The binder, a nanobody, covers a surface of strands and adjoining loops on a DUF2283 domain-containing protein from Candidatus Pacearchaeota. The surface is rich in acidic residues, with polar, aliphatic and aromatic side chains among them.

Target sequence: MEKYNTNYDVEDDVLYIQNAEKEVDESVEFSKDIILDLDKKGNVIGVEIFYASEFLGLFNKDIDKKFLQNLNDGYIEYKDFRNIWFIVLVLESKDKKISQALPPLQKSEYISPLLAFT

Starting binder: EVQLVESGGGVVQPGRSLRLSCAASGFAFKDKSMHWVRQAPGKGLEWIGNIRVFGTKNYNPSLKSLVTISRDDSTNTLYLQMNSLRAEDTAIYYCARSKRPGEIRPGDFDSWGKGTLVTVSS

Folding the sequences together gives this model.
Amino acid sequence: MEKYNTNYDVEDDVLYIQNAEKEVDESVEFSKDIILDLDKKGNVIGVEIFYASEFLGLFNKDIDKKFLQNLNDGYIEYKDFRNIWFIVLVLESKDKKISQALPPLQKSEYISPLLAFT
Amino acid sequence: EVQLVESGGGVVQPGRSLRLSCAASGFAFKDKSMHWVRQAPGKGLEWIGNIRVFGTKNYNPSLKSLVTISRDDSTNTLYLQMNSLRAEDTAIYYCARSKRPGEIRPGDFDSWGKGTLVTVSS
Repeated sequence: MEKYNTNYDVEDDVLYIQNAEKEVDESVEFSKDIILDLDKKGNVIGVEIFYASEFLGLFNKDIDKKFLQNLNDGYIEYKDFRNIWFIVLVLESKDKKISQALPPLQKSEYISPLLAFT
Repeated sequence: EVQLVESGGGVVQPGRSLRLSCAASGFAFKDKSMHWVRQAPGKGLEWIGNIRVFGTKNYNPSLKSLVTISRDDSTNTLYLQMNSLRAEDTAIYYCARSKRPGEIRPGDFDSWGKGTLVTVSS
């Protein structure tokens, strides 16, 4: 099991989970609320979600600010299939483990960070 | 109250190195992406780079080989190391706080310091 960094910013409601053993090559803003970290091979190794309790709570009501504030660990399960990223966040507290799939993310719909330098 | 205070500027000779500091207070520094931005005389704002929560750094490609950004979350301090300084690096240097990692333009930063002047002159 690869080691992951997990941080929840309770003030701004931001959840960030990143593989601690891999180097980020590029970060992409998939939407204004989701940033993905990619390695050199294009694998997703980090996910940062703004308004995380609100966003994830749409899919699972057990994911609220109280749960996110008490996380011990988090990690990412990821598959790359047919130009789509399939991402599951695995979130662990002392008493609870939730596996929450994100909506499938089509690669052709993200905004490239290279365009942000203009 | 959020405060960002830059320091370490001054007059420095070309070819030398300089380290700038940004002291942060009034917020959970460890949870925020932090940025360096500069403005040369008569020019617009130029993004230098950022450092995100787990230490991931992104740099302006034109400056990548000349600068290093670091942070010390135990002292709430952001750093900019600049090497092989040139006259064109003369500018006011600002630190800025972002809610969202990956934003690299002014207007989406929610807090700014007053800046520290670096003058590269022989």

Numbering is sequential along each chain, not an antibody scheme, and the template is the best design so far. Every structure, gain, loss and neutral effect here is a computational estimate rather than a measurement.

## Design 1: F27V + R100V

F27V + R100V is predicted to bind more strongly than the starting binder and becomes the template. In CDR3, R100 forms a salt bridge with target D33 but also lies against target K32 and F50. Valine only grazes target F50 and Y51. Removing a positive charge beside a lysine may help, but the credit cannot be separated from F27V, although neither residue at that CDR1 position keeps a target contact.

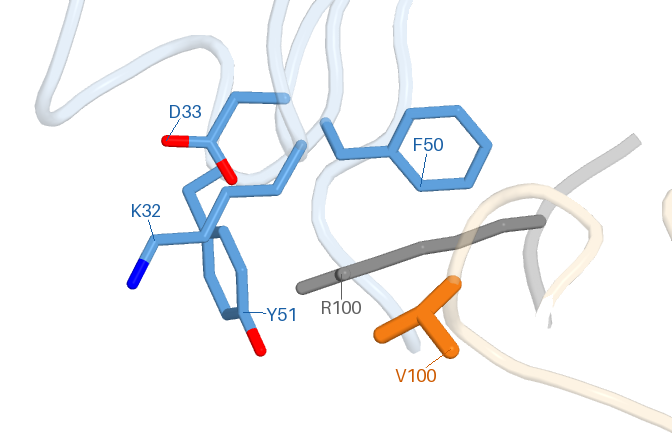
R100V beside target K32, D33, F50 and Y51, with the old side chain gray, the new one orange and target residues blue. Here and below, any dashes link polar atoms that lie close in one sampled model; the text goes by what most predictions agree on, which may be fewer bonds.

## Design 2: G102S

G102S modifies CDR3, and predicted affinity holds steady. Glycine makes no lasting contact, and serine only brushes target I35 and L114, apparently too lightly to matter. The template keeps glycine.

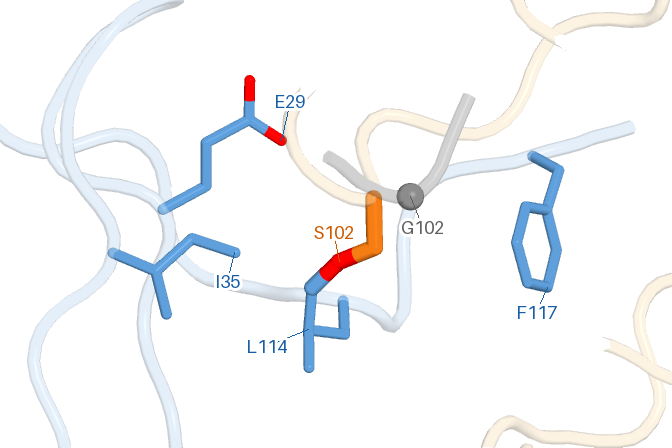
G102S with target E29, I35, L114 and F117.

## Design 3: F54L

F54L against the template: much weaker predicted binding. In CDR2, F54 lies across target N5, T6, N7, Y16 and Q18. Leucine no longer reaches T6, and binder K32 loses its salt bridge to target E11. A flat ring probably covers these strands better than a branched chain, and F54 stays.

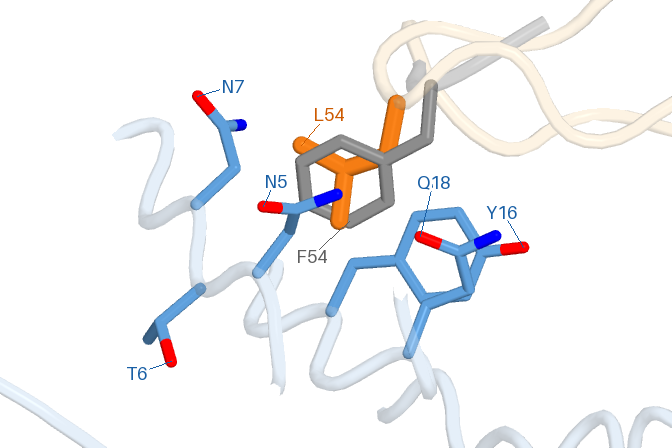
F54L with target N5, T6, N7, Y16 and Q18.

## Design 4: P101Q

The P101Q variant is predicted to bind more strongly and becomes the template. In CDR3, proline rests on target K32, I35 and F50. With glutamine the pose shifts: Q101 lies against target Y16 and E48, and the binder backbone at 101 and 102 hydrogen-bonds to E48. Proline has no backbone NH to donate, which may explain the gain. Binder R97 also picks up a salt bridge to target E11, while binder R52 gives up its bridge to E48.

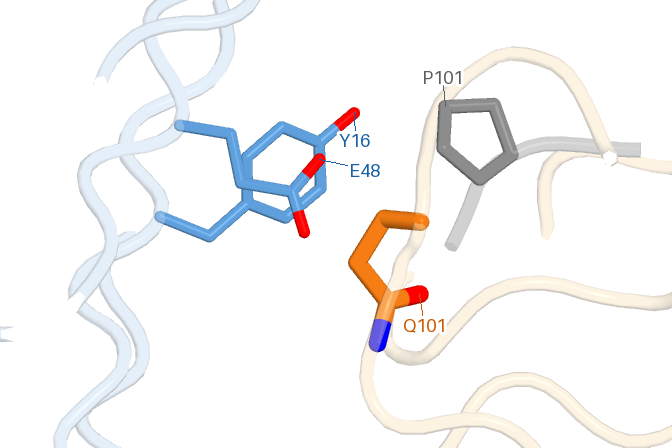
P101Q with target Y16 and E48, the old binder laid onto the new pose.

## Design 5: N58K

N58K adds a positive charge to CDR2, and computed affinity stays about level. Asparagine has no stable partner, and lysine only skims target D25, so the opposite charges seem to gain little. The template is unchanged.

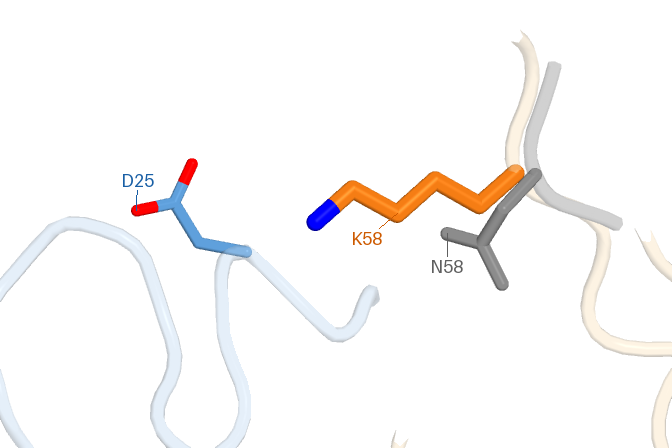
N58K with target D25.

## Design 6: V100R + Q101P

V100R + Q101P against the template: weaker in prediction, and not kept. Restoring both original CDR3 residues shifts the pose. Valine's packing against target F50 gives way to an arginine near the like-charged target K32. Proline meets target D12, V14 and F50, but the backbone bonds from binder 101 and 102 to target E48 disappear. Both repulsion and lost bonds may contribute.

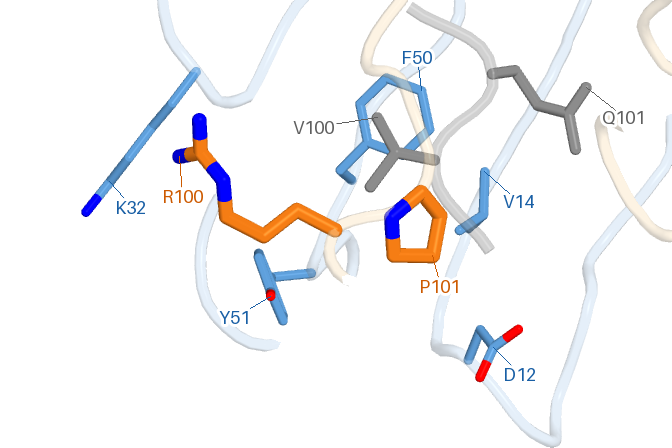
V100R + Q101P with target D12, V14, K32, F50 and Y51, the old binder laid onto the new pose.

## Design 7: V53I + G102S

V53I + G102S is expected to bind more strongly, and both substitutions enter the template. In CDR2, the larger I53 touches target N7 and Y16, as valine does. S102 keeps the backbone bond to target E48 and adds packing against I35, while binder I104 settles onto target S27, V28 and E29. Serine, neutral in design 2, may suit the shifted pose, but neither substitution is tested alone on this template.

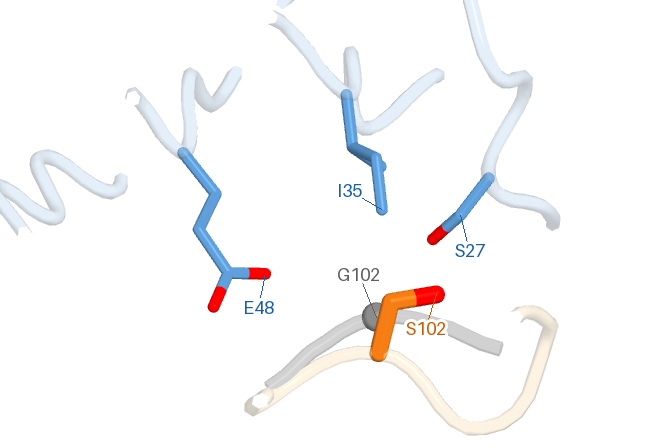
G102S with target S27, I35 and E48.

## Design 8: D31H + I104M

D31H + I104M alters CDR1 and CDR3, and predicted affinity falls sharply. Histidine retains aspartate's hydrogen bond to target N7 and removes a like charge beside target D9. Methionine, however, loses isoleucine's hold on target S27, V28, E29 and I35, and binder R105 loses its bond to the target S31 backbone. The CDR3 losses look the likelier cause. Neither substitution is kept.

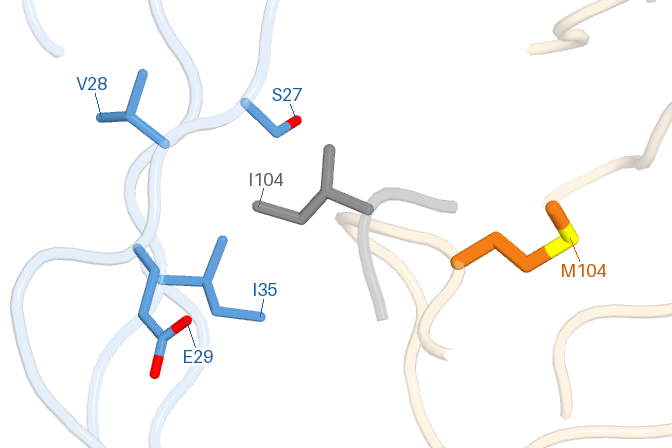
I104M with target S27, V28, E29 and I35.

## Design 9: D31R + I104T

D31R + I104T against the template: far weaker as modelled, and set aside. Arginine might seem a natural partner for target D9, while threonine offers less nonpolar surface than isoleucine. No reliable binding arrangement emerges, however, so contacts cannot explain the result.

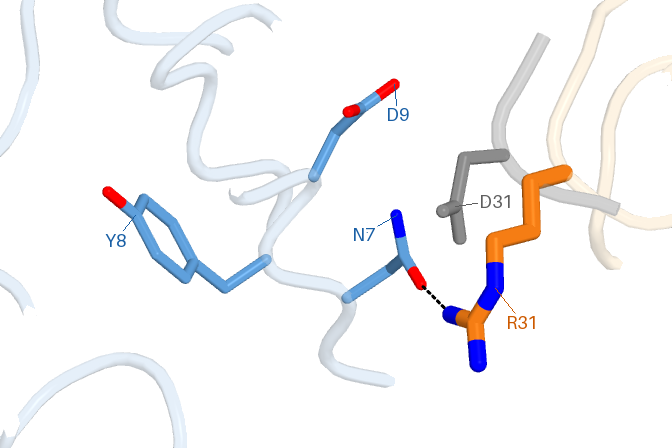
D31R with target N7, Y8 and D9.

## Design 10: K32R + T56N

K32R + T56N is predicted to bind much less strongly, so the template stands. In CDR1, arginine keeps lysine's salt bridges to target D9, E11 and D12. In CDR2, asparagine keeps threonine's hydrogen bond to target Q18 but loses contact with V24, perhaps for want of a methyl group. Bonds from binder D31 to target N7 and binder S102 to target E48 also vanish. Either substitution could be responsible.

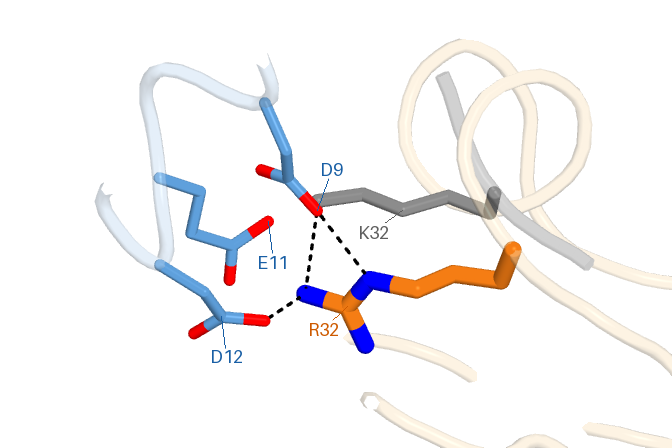
K32R with target D9, E11 and D12.

## Design 11: K32R + I104Y

With K32R + I104Y, computed affinity drops steeply, and neither is retained. Arginine again preserves the salt bridges, and binder D31 again loses its bond to target N7, hinting that the larger side chain disturbs CDR1. Tyrosine, possibly too bulky, fails to settle where isoleucine sits, and binder R105 releases the backbone of target S31 and K32. The two effects cannot be separated.

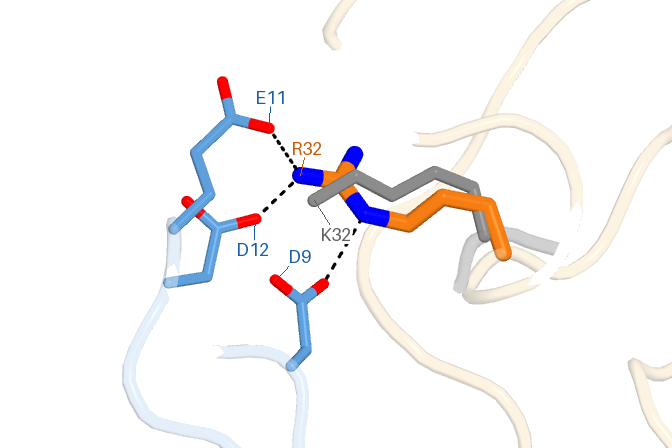
K32R beside target D9, E11 and D12.

## Design 12: R52Y

R52Y against the template: much weaker predicted binding. In CDR2, R52 hydrogen-bonds to target Y16 and S27 and forms a salt bridge with D37. Tyrosine still bonds to S27 and rests against Y16, but its neutral ring cannot replace the charge pairing, which is probably the main loss. R52 stays.

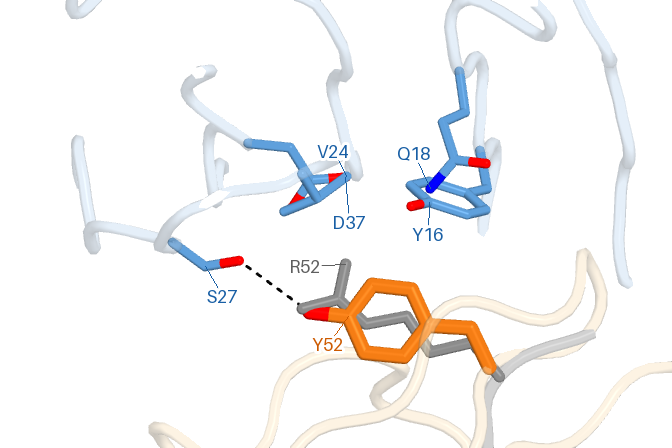
R52Y with target Y16, Q18, V24, S27 and D37.

## Design 13: N58K

The N58K variant is predicted to bind more strongly and becomes the template. Where asparagine has no lasting contact, lysine now hydrogen-bonds to the backbone of target V24 and D25. The same substitution is neutral in design 5, before V53I + G102S, so that pair may position CDR2 to let the lysine reach.

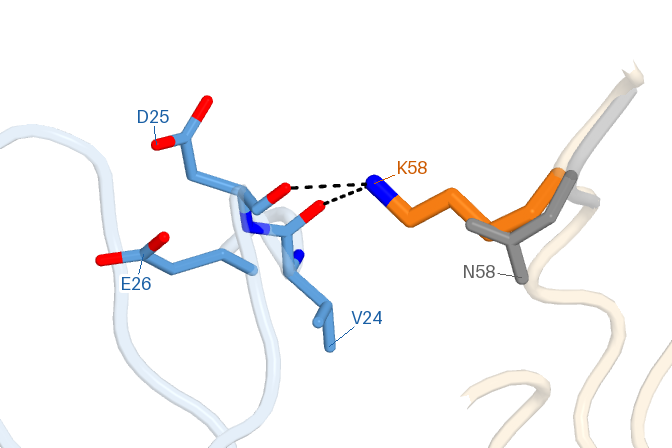
N58K with target V24, D25 and E26.

## Design 14: R105L

R105L modifies CDR3, and predicted affinity falls. Arginine forms a salt bridge with target E29, bonds to the backbone of target S31 and K32, and lies against I35 and F50. Leucine keeps only the I35 contact, suggesting that nonpolar bulk alone is insufficient. The template keeps R105.

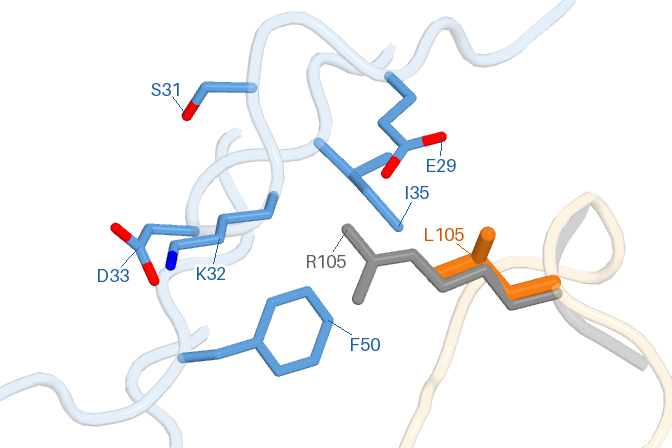
R105L with target E29, S31, K32, D33, I35 and F50.

## Design 15: R105D

R105D against the template: weaker as computed, and not adopted. Aspartate holds none of arginine's contacts, and binder S102 loses its contacts with target I35 and E48. A short acid is plausibly a poor match near target E29.

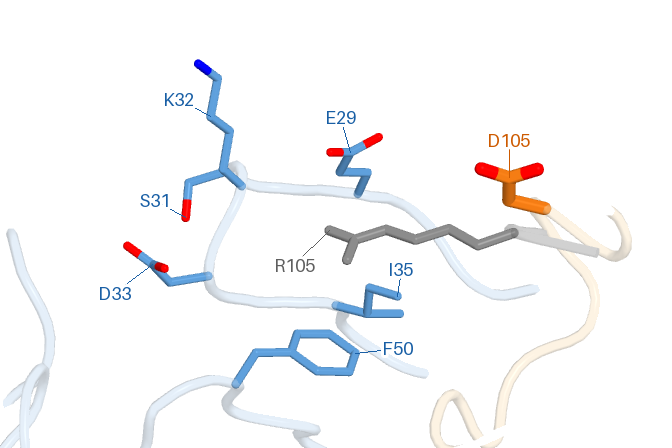
R105D with target E29, S31, K32, D33, I35 and F50.

## Design 16: T56L + D110K

T56L + D110K is expected to bind far less strongly and is dropped. Leucine keeps threonine's contact with target V24 but cannot hydrogen-bond to Q18. In CDR3, D110K removes a like charge near target D12, though the lysine finds no partner. Binder R97 gains a salt bridge to D12, while binder S102 loses its bond to target E48. The lost hydrogen bonds may outweigh the charge relief, but neither substitution is isolated.

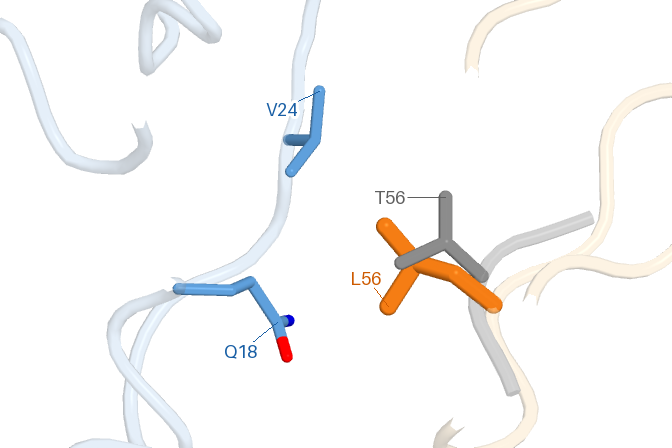
T56L with target Q18 and V24.

## Design 17: D31N + D108G

D31N + D108G removes two binder acids, and predicted affinity falls, leaving the template unchanged. Asparagine keeps the contacts with target N7 and D9 without the repulsion, and CDR3 position 108 has no stable contact either way. The contacts do not explain this loss.

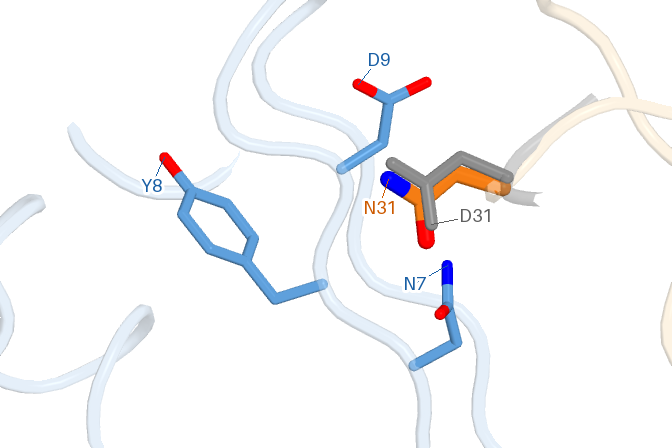
D31N with target N7, Y8 and D9.

## The best design

Design 13 is the best overall, carrying F27V + V53I + N58K + R100V + P101Q + G102S. It is predicted to bind far better than the starting binder, with a confidently modelled interface.

Final binder: EVQLVESGGGVVQPGRSLRLSCAASGVAFKDKSMHWVRQAPGKGLEWIGNIRIFGTKKYNPSLKSLVTISRDDSTNTLYLQMNSLRAEDTAIYYCARSKVQSEIRPGDFDSWGKGTLVTVSS

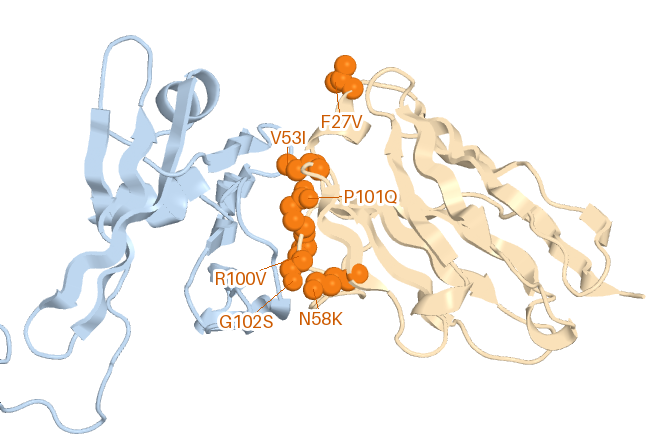
The final complex, with the target pale blue, the binder pale orange and side chains that differ from the start as orange spheres.

## What this target wants

The predictions favor positive binder side chains with specific partners: K32 at target D9, E11 and D12, R52 at target D37, R105 at target E29, and K58 at the backbone of target V24 and D25. Adding positive charge is no general remedy, since every design that replaces a binder aspartate fares worse, though each carries a second substitution.

On the strands, they favor an aromatic ring at binder 54 and an aliphatic side chain at 53. Binder T56 appears useful for both bonding to target Q18 and touching V24. In CDR3, the preferred arrangement places V100 on target F50, the backbone of Q101 and S102 against target E48, and the branched I104 over target S27, V28, E29 and I35.

The predictions argue against proline at binder 101, leucine at 54, tyrosine at 52, and leucine or aspartate at 105. Replacing binder D31, K32, T56 or I104 also looks risky, although that evidence comes only from paired substitutions.